# Substitutions in an antibody Fv designed against ferredoxin

The starting design is an antibody Fv whose heavy and light chains both rest on ferredoxin, an iron-sulfur electron carrier.

Target sequence: MKDPKGRKVVGFDKHVFVCENKRDSGHPRECCYRKSKDDIKTLFKKELEYYAKENIRINSAGCLDFCEQGPTIVIYPEGVWYSVMNPEKDIPEIVKEHLIDGNVVKRCLIEL

Starting design: VH: EVQLVESGGGLVQPGGSLKLSCAASGFTFSDYQMNWVRQAPGKGLEWVARINSKLLFSDTYYADSVKDRFTISRDDSKNTAYLQMNNLKTEDTAVYYCARLYFSTEDPSDYWGQGTLVTVSS VL: QTVVTQEPSLTVSPGGTVTLTCGSSTGAITDRISVNWVQQKPGQAPRGLIGSTNIRISGTPARFSGSLLGGKAALTLSGVQPEDEAEYYCLLRYSNPFVFGGGTKLTVL

Predicted structure:
Amino acid sequence: MKDPKGRKVVGFDKHVFVCENKRDSGHPRECCYRKSKDDIKTLFKKELEYYAKENIRINSAGCLDFCEQGPTIVIYPEGVWYSVMNPEKDIPEIVKEHLIDGNVVKRCLIEL
Amino acid sequence: EVQLVESGGGLVQPGGSLKLSCAASGFTFSDYQMNWVRQAPGKGLEWVARINSKLLFSDTYYADSVKDRFTISRDDSKNTAYLQMNNLKTEDTAVYYCARLYFSTEDPSDYWGQGTLVTVSS
Amino acid sequence: QTVVTQEPSLTVSPGGTVTLTCGSSTGAITDRISVNWVQQKPGQAPRGLIGSTNIRISGTPARFSGSLLGGKAALTLSGVQPEDEAEYYCLLRYSNPFVFGGGTKLTVL
């Protein structure tokens, strides 16, 4: 089957999934939506505009099952999990160091 | 204390090969990107190659001047980075440094070895 | 191919102030390009001074500061000491390649 847009490779160099799961008020489990006060996806996209790097994708995801650590993201292909507790500080650093420069942002890592 | 110790330099003829080692201690080696930087006699610094941390798949990157001739690698179980240099040319003559370069405000540190001399001469 | 340009040499008196600059052939250096500054004294290995454009690396004296100035990276030494006589390199950290400037020889007279 030919791709209608002529693409020859599937996927992206980096693919970021942002947990935006919402739960009703009173639900016993935390959710990333209630913990986040900024639109994390929008902040990632804005920060990426400063770089001439293509083939990086930011998507919303439902619950990633780590909301207690959240707001949570995961970055593929490496499968690296971050807690974005301070989006205005954390997102520029994750973009620059992980997405662009190939360094892990250790202070944001989720490690159990 | 952090230490980086290069070895494996020496005299080699054009077209020959050498493998450099960078033995690291004093930090969790697998967490860090490592770099090779060279300095020809009387000249400035030139970045040669980089290898990402284990968590980022140890991906490799090269300066155009050494691409397809040099291979950077790492053995995290031995805390050692390597530079395999093939098809050496006289312009590859330099002191070769390994470095853990600054990348993070949370770890504001930068470490260099003392260097190992590679001389490519007939 | 990116060329990174620094002043070949500068002279400053002890106690004086000097600013070294680092410019890129590809355009202005913005706060999104990480710039490291590296010192090398004769016969010695290089030593990092500044990372991420303006962050002093551990052990760097407070007289060293980094900044952006008119589309260039700048290293300012205030109250220069005789032991600051050295060669200074800027390093532009892109995703690939990393690029060193040609170096500035600082003479303290």

Residues are numbered sequentially along each chain. All structures and binding outcomes here are computed predictions, not measurements.

Heavy-chain Leu55, Leu56 and Phe57, in CDR-H2, cover a target patch that includes Pro77, Val80, Val104 and Leu109. Heavy-chain Gln33 and Arg50 hydrogen-bond to the target backbone where a helix ends at Asp101, and heavy-chain Asp31 pairs with target Lys106. Light-chain Arg32 and Arg93 form salt bridges with acidic residues on the target's helices.

Each step makes one substitution in the baseline, the best design so far.

## Step 1

Problem: Heavy-chain Leu56 nestles against target Glu78, His98, Gly102, Asn103 and Val104. What does asparagine in its place do?

Solution: It is predicted to impair binding severely, so leucine stays. The variant has no reliable docked position. Asparagine is similar in size but polar, and probably cannot replace leucine's hydrophobic packing.

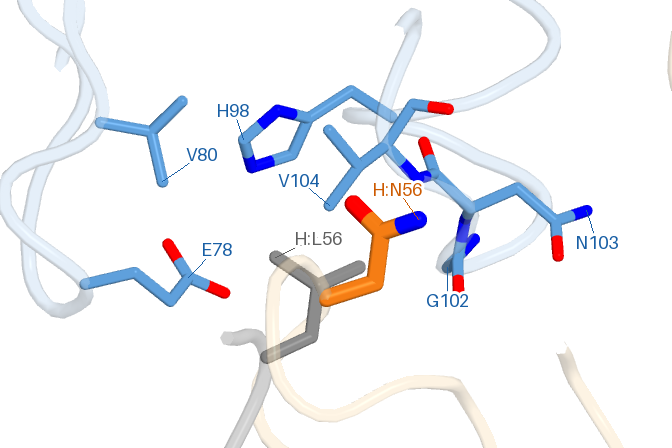
Asparagine (orange) in place of heavy-chain Leu56 (gray), overlaid on the baseline pose, with target residues including His98 and Val104 in blue. Only one of the repeated predictions is pictured each time, with dashes for its possible hydrogen bonds; the text follows the consensus of the predictions, so the two can differ.

## Step 2

Problem: What about glutamate in place of heavy-chain Leu56, which lies against target Glu78 and Val104?

Solution: The variant scores far below the baseline and is dropped. Its placement is uncertain, but burying a negative charge near Glu78 is likely to be costly.

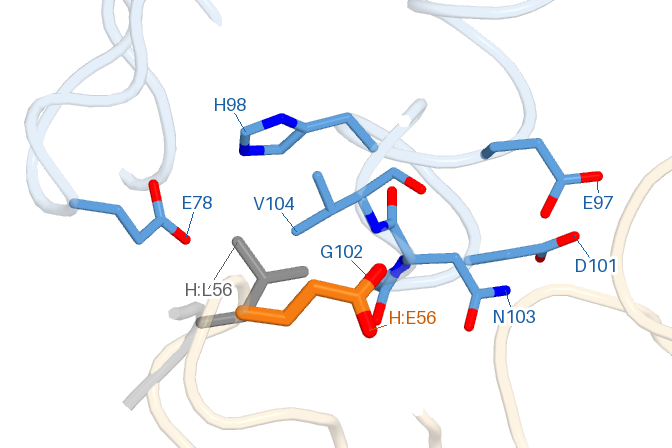
Glutamate in place of heavy-chain Leu56, overlaid on the baseline pose near target Glu78, His98 and Asp101.

## Step 3

Problem: Heavy-chain Glu106, in CDR-H3, only grazes target Arg107. How does asparagine fare there?

Solution: Predicted binding is about the same, and the baseline stands. Asparagine rests against Arg107, while light-chain Ser95 loses contact with target Ile100. The negative charge seems dispensable here.

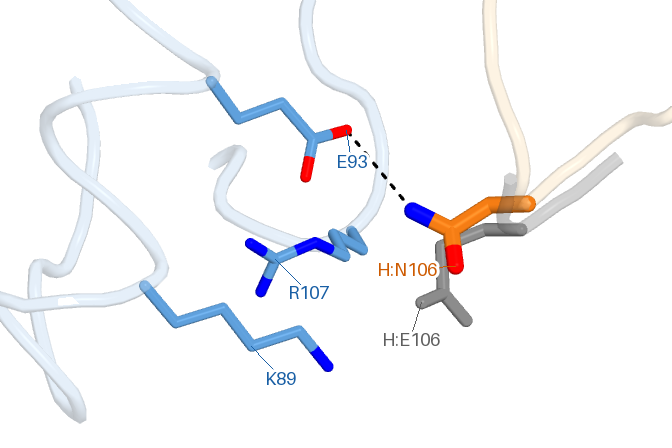
Asparagine in place of heavy-chain Glu106, with target Lys89, Glu93 and Arg107.

## Step 4

Problem: Heavy-chain Leu56 touches the target loop from Gly102 to Val104. What follows from glutamine in its place?

Solution: This is expected to be a much weaker binder and is not kept. No dependable binding arrangement emerges. Glutamine is neutral, which suggests that polarity, even without charge, suits this patch poorly.

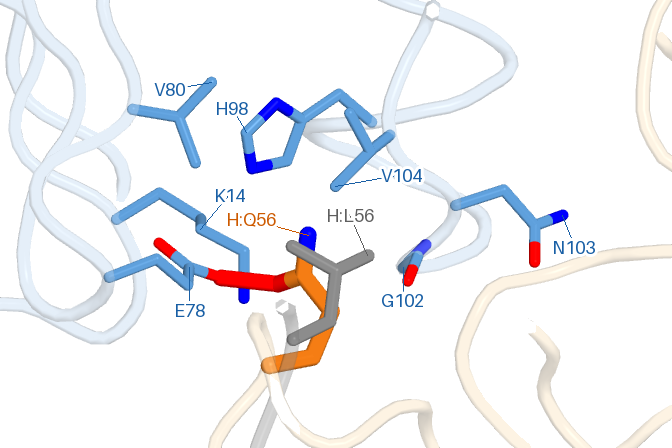
Glutamine in place of heavy-chain Leu56, with target Lys14, Glu78, His98 and Val104.

## Step 5

Problem: How does valine in place of heavy-chain Leu56 suit the same patch around target His98 and Val104?

Solution: It is expected to reduce affinity, so leucine remains. The complex cannot be modelled with confidence. Valine is hydrophobic, but being shorter and branched near the backbone, it may not reach the surface leucine covers.

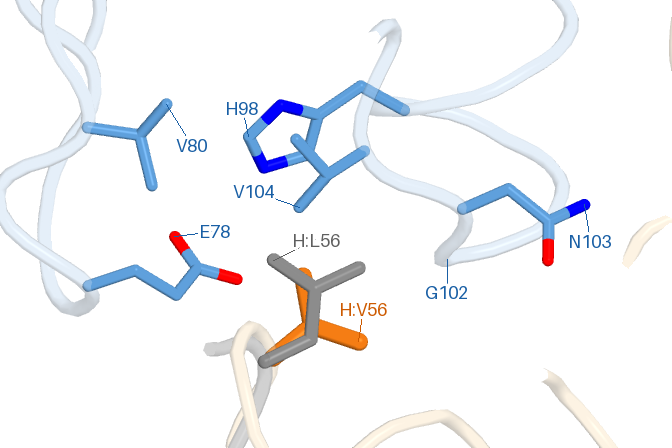
Valine in place of heavy-chain Leu56, with target Glu78, His98 and Val104.

## Step 6

Problem: Heavy-chain Phe57 leans on target Pro77 and Glu78. What happens with leucine in its place?

Solution: The substitution is predicted to improve binding, and Leu57 joins the baseline. Leucine touches the same residues, so the contacts do not explain the gain. A smaller aliphatic side chain may fit this loop more easily than a ring.

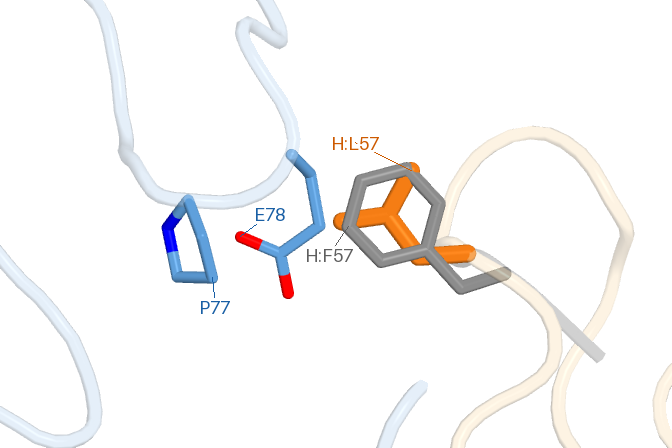
Leucine in place of heavy-chain Phe57, with target Pro77 and Glu78.

## Step 7

Problem: With Leu57 now beside it, heavy-chain Leu56 still contacts target Glu78, His98 and the Gly102 loop. What does valine in place of Leu56 do in this setting?

Solution: It scores far below the baseline and is discarded. Again the docking is uncertain, and the likely shortfall is valine's reach, whichever neighbour it has.

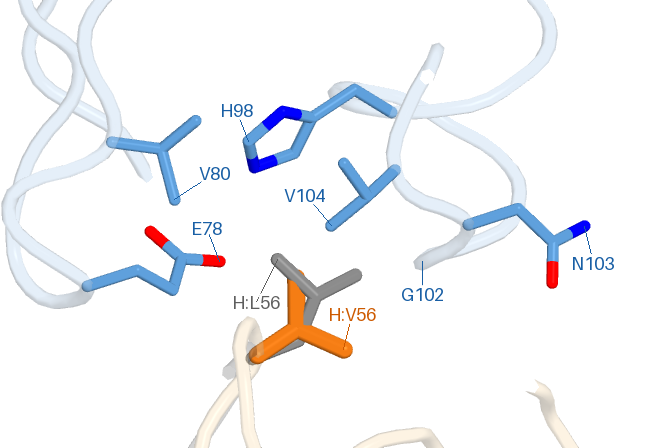
Valine in place of heavy-chain Leu56, with target Glu78, Gly102 and Val104.

## Step 8

Problem: Light-chain Tyr94, in CDR-L3, makes no consistent contact with the target. What is the effect of phenylalanine in its place?

Solution: The variant scores about level with the baseline and is not adopted. Phenylalanine just brushes target Tyr51, Ile100 and Asp101. The tyrosine hydroxyl apparently contributes little.

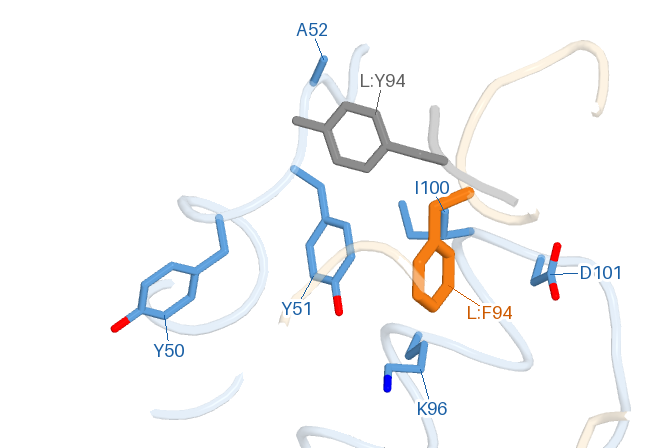
Phenylalanine in place of light-chain Tyr94, with target Tyr51, Ile100 and Asp101.

## Step 9

Problem: Light-chain Arg32, in CDR-L1, forms a salt bridge with target Glu47 and lies against Tyr50 and Tyr51. How does valine in its place compare?

Solution: It is expected to reduce affinity sharply, so arginine stays. No trustworthy pose results. Valine has neither the charge to pair with Glu47 nor, presumably, the length to lie along the tyrosines, and either loss could matter.

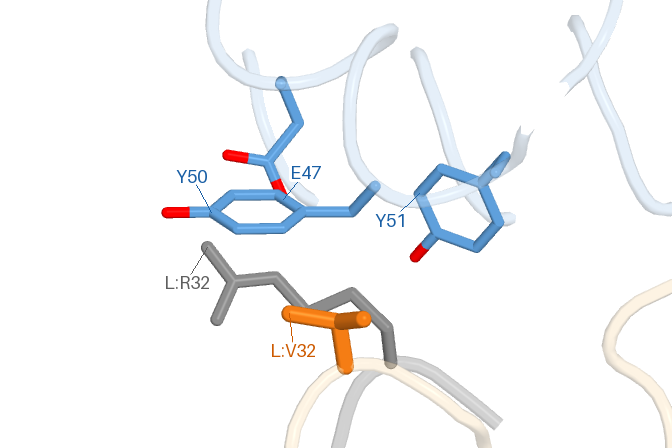
Valine in place of light-chain Arg32, with target Glu47, Tyr50 and Tyr51.

## Step 10

Problem: What comes of glycine in place of light-chain Tyr94, a residue with no lasting target contact?

Solution: It is expected to enhance affinity, and Gly94 is carried forward. Its backbone hydrogen-bonds to target Asp101, and light-chain Asp31 gains a backbone hydrogen bond with target Lys96. Heavy-chain Glu106 also comes near the like-charged target Glu93. Glycine's flexibility may let the loop settle against the helix.

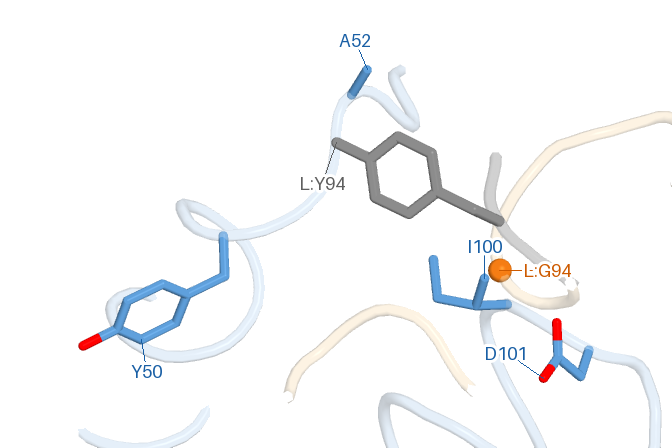
Glycine in place of light-chain Tyr94, with target Tyr50, Ile100 and Asp101.

## Step 11

Problem: Light-chain Arg93, in CDR-L3, makes salt bridges with target Glu97 and Asp101. What does tyrosine in its place do?

Solution: The variant is expected to be a weaker binder and is set aside. Tyrosine rests on Asp101. Hydrogen bonds form from heavy-chain Gln33 to target Asn103 and from light-chain Ser34 to target Lys96, while light-chain Asp31 loses its own. These changes probably cannot repay the lost salt bridges.

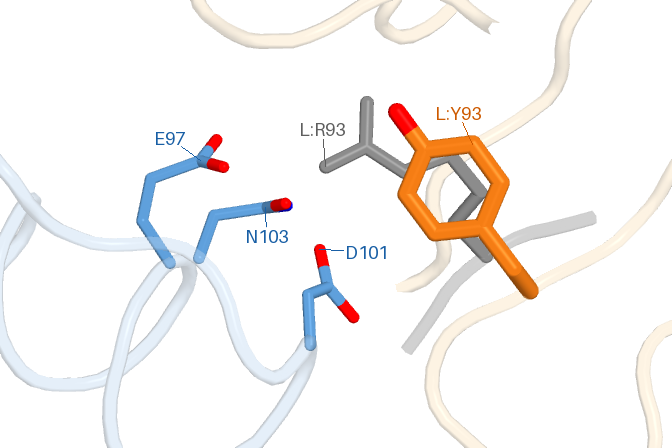
Tyrosine in place of light-chain Arg93, with target Glu97, Asp101 and Asn103.

## Step 12

Problem: Heavy-chain Leu57 sits against target Pro77 and Glu78. How does isoleucine fare in its place?

Solution: Predicted binding hardly changes, and leucine is retained. Isoleucine keeps the same neighbours, although heavy-chain Glu106 loses a salt bridge with target Arg107. This position seems to accept either branching pattern.

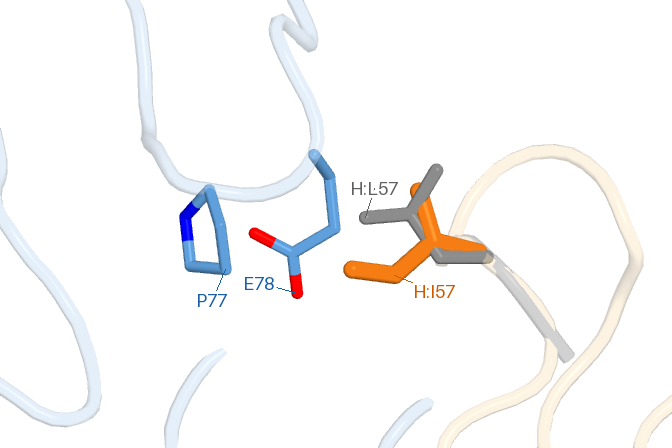
Isoleucine in place of heavy-chain Leu57, with target Pro77 and Glu78.

## Step 13

Problem: Heavy-chain Asn52, in CDR-H2, touches target Gly102. What happens with proline in its place?

Solution: Proline is predicted to impair binding greatly and is not kept. The variant cannot be placed reliably. Proline restricts the backbone and lacks an amide hydrogen, so it may distort the loop that presents heavy-chain Leu55, Leu56 and Leu57.

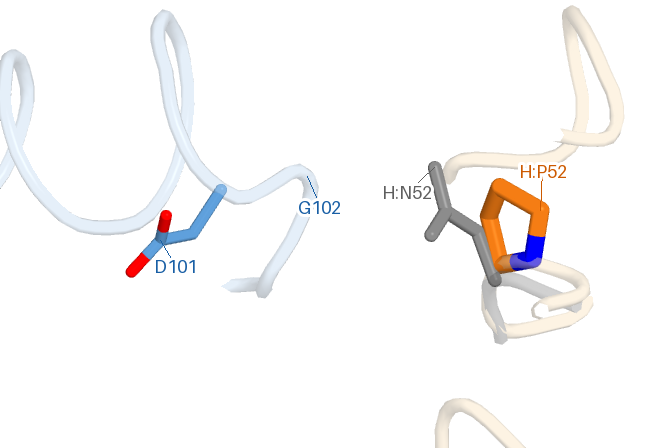
Proline in place of heavy-chain Asn52, with target Asp101 and Gly102.

## Step 14

Problem: Light-chain Phe98, in CDR-L3, lies against target Asp101. What is the effect of lysine in its place?

Solution: The variant scores far above the baseline and replaces it. Lys98 forms a salt bridge with Asp101, and heavy-chain Arg50 gains one too. The backbone hydrogen bonds of light-chain Asp31 and Gly94 disappear. Surrounding the carboxylate with positive charge, where a nonpolar ring sat before, likely outweighs those losses.

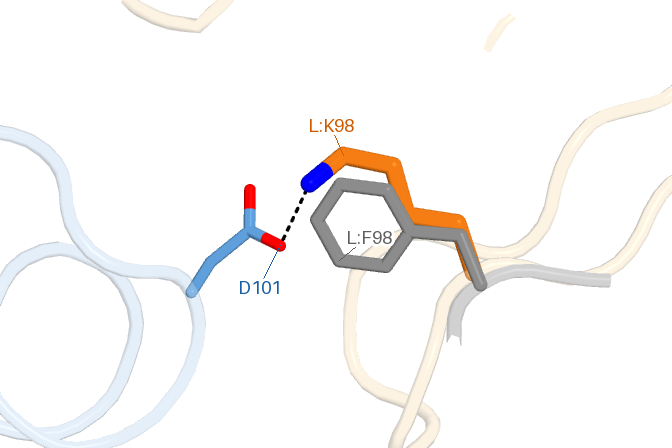
Lysine in place of light-chain Phe98, with target Asp101.

## Step 15

Problem: Light-chain Lys98 now pairs with target Asp101. How does tyrosine in its place compare?

Solution: It is expected to be a far weaker binder, so lysine stays. Tyrosine presses against Asp101 and hydrogen-bonds to its side chain and backbone. Other contacts appear too, including one between heavy-chain Gln33 and target Asn103. Charge pairing seems to be worth more here than added neutral contacts.

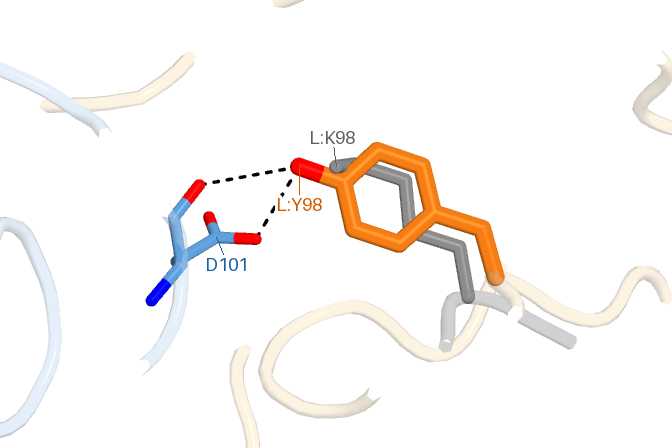
Tyrosine in place of light-chain Lys98, with target Asp101.

## Step 16

Problem: Heavy-chain Gln33, in CDR-H1, hydrogen-bonds to the backbone of target Asp101 and Gly102. What follows from histidine in its place?

Solution: It is expected to reduce affinity substantially, and glutamine remains. Histidine bonds to Gly102 and target Asn103 but not Asp101. Heavy-chain Asn52 trades its packing against Gly102 for a hydrogen bond, while heavy-chain Arg50 and Leu56 lose packing against target Asp101 and His98, respectively. The rigid ring may unsettle the surrounding fit.

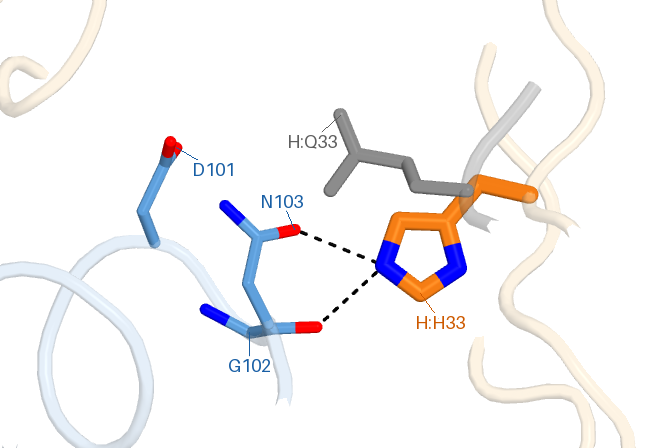
Histidine in place of heavy-chain Gln33, with target Asp101, Gly102 and Asn103.

## Step 17

Problem: Light-chain Gly94 now only skims target Tyr51 and Ile100. What does leucine in its place do?

Solution: Expected affinity is essentially unchanged, and glycine stays. Leucine contacts target Lys96, Ile100 and Asp101, and heavy-chain Phe103 reaches target Glu97. However, light-chain Arg93 approaches the like-charged Lys96, perhaps offsetting the new packing. Glycine may also matter less now that its backbone hydrogen bond is gone.

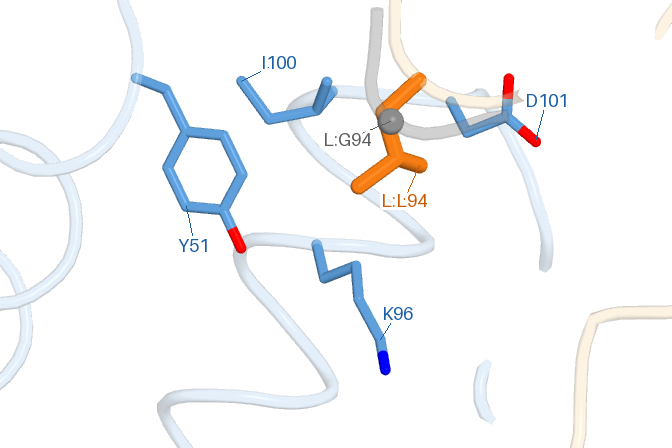
Leucine in place of light-chain Gly94, with target Tyr51, Lys96, Ile100 and Asp101.

## The final design

The best design of the series comes from step 14 and scores far above the start. It carries leucine in place of heavy-chain Phe57, glycine in place of light-chain Tyr94 and lysine in place of light-chain Phe98.

Final design: VH: EVQLVESGGGLVQPGGSLKLSCAASGFTFSDYQMNWVRQAPGKGLEWVARINSKLLLSDTYYADSVKDRFTISRDDSKNTAYLQMNNLKTEDTAVYYCARLYFSTEDPSDYWGQGTLVTVSS VL: QTVVTQEPSLTVSPGGTVTLTCGSSTGAITDRISVNWVQQKPGQAPRGLIGSTNIRISGTPARFSGSLLGGKAALTLSGVQPEDEAEYYCLLRGSNPKVFGGGTKLTVL

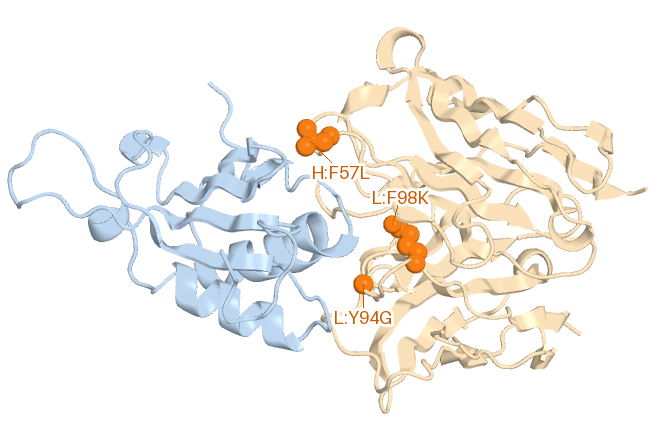
The final complex, with ferredoxin in pale blue, the Fv in pale orange and the side chains that differ from the start as orange spheres.

## What this target wants from a binder

The predictions favor positive charge facing the target's acidic helix residues. Light-chain Lys98, light-chain Arg93 and heavy-chain Arg50 converge on target Asp101, with Arg93 also reaching Glu97. Light-chain Arg32 combines a salt bridge to target Glu47 with packing against Tyr50 and Tyr51.

They also favor aliphatic side chains in CDR-H2. Heavy-chain position 56 prefers leucine to every alternative tried, while position 57 takes leucine or isoleucine. Nearby, heavy-chain Gln33 and Asn52 suit the exposed target backbone around Gly102.

Heavy-chain position 106 and light-chain position 94 allow more freedom. At the latter, glycine scores above tyrosine, and leucine does about as well as glycine once light-chain Lys98 is present.

In the heavy chain, the predictions argue against polar or shorter residues at 56, proline at 52 and histidine at 33. In the light chain, they argue against valine at 32 and aromatic rings at 93 or 98, even when a ring adds contacts.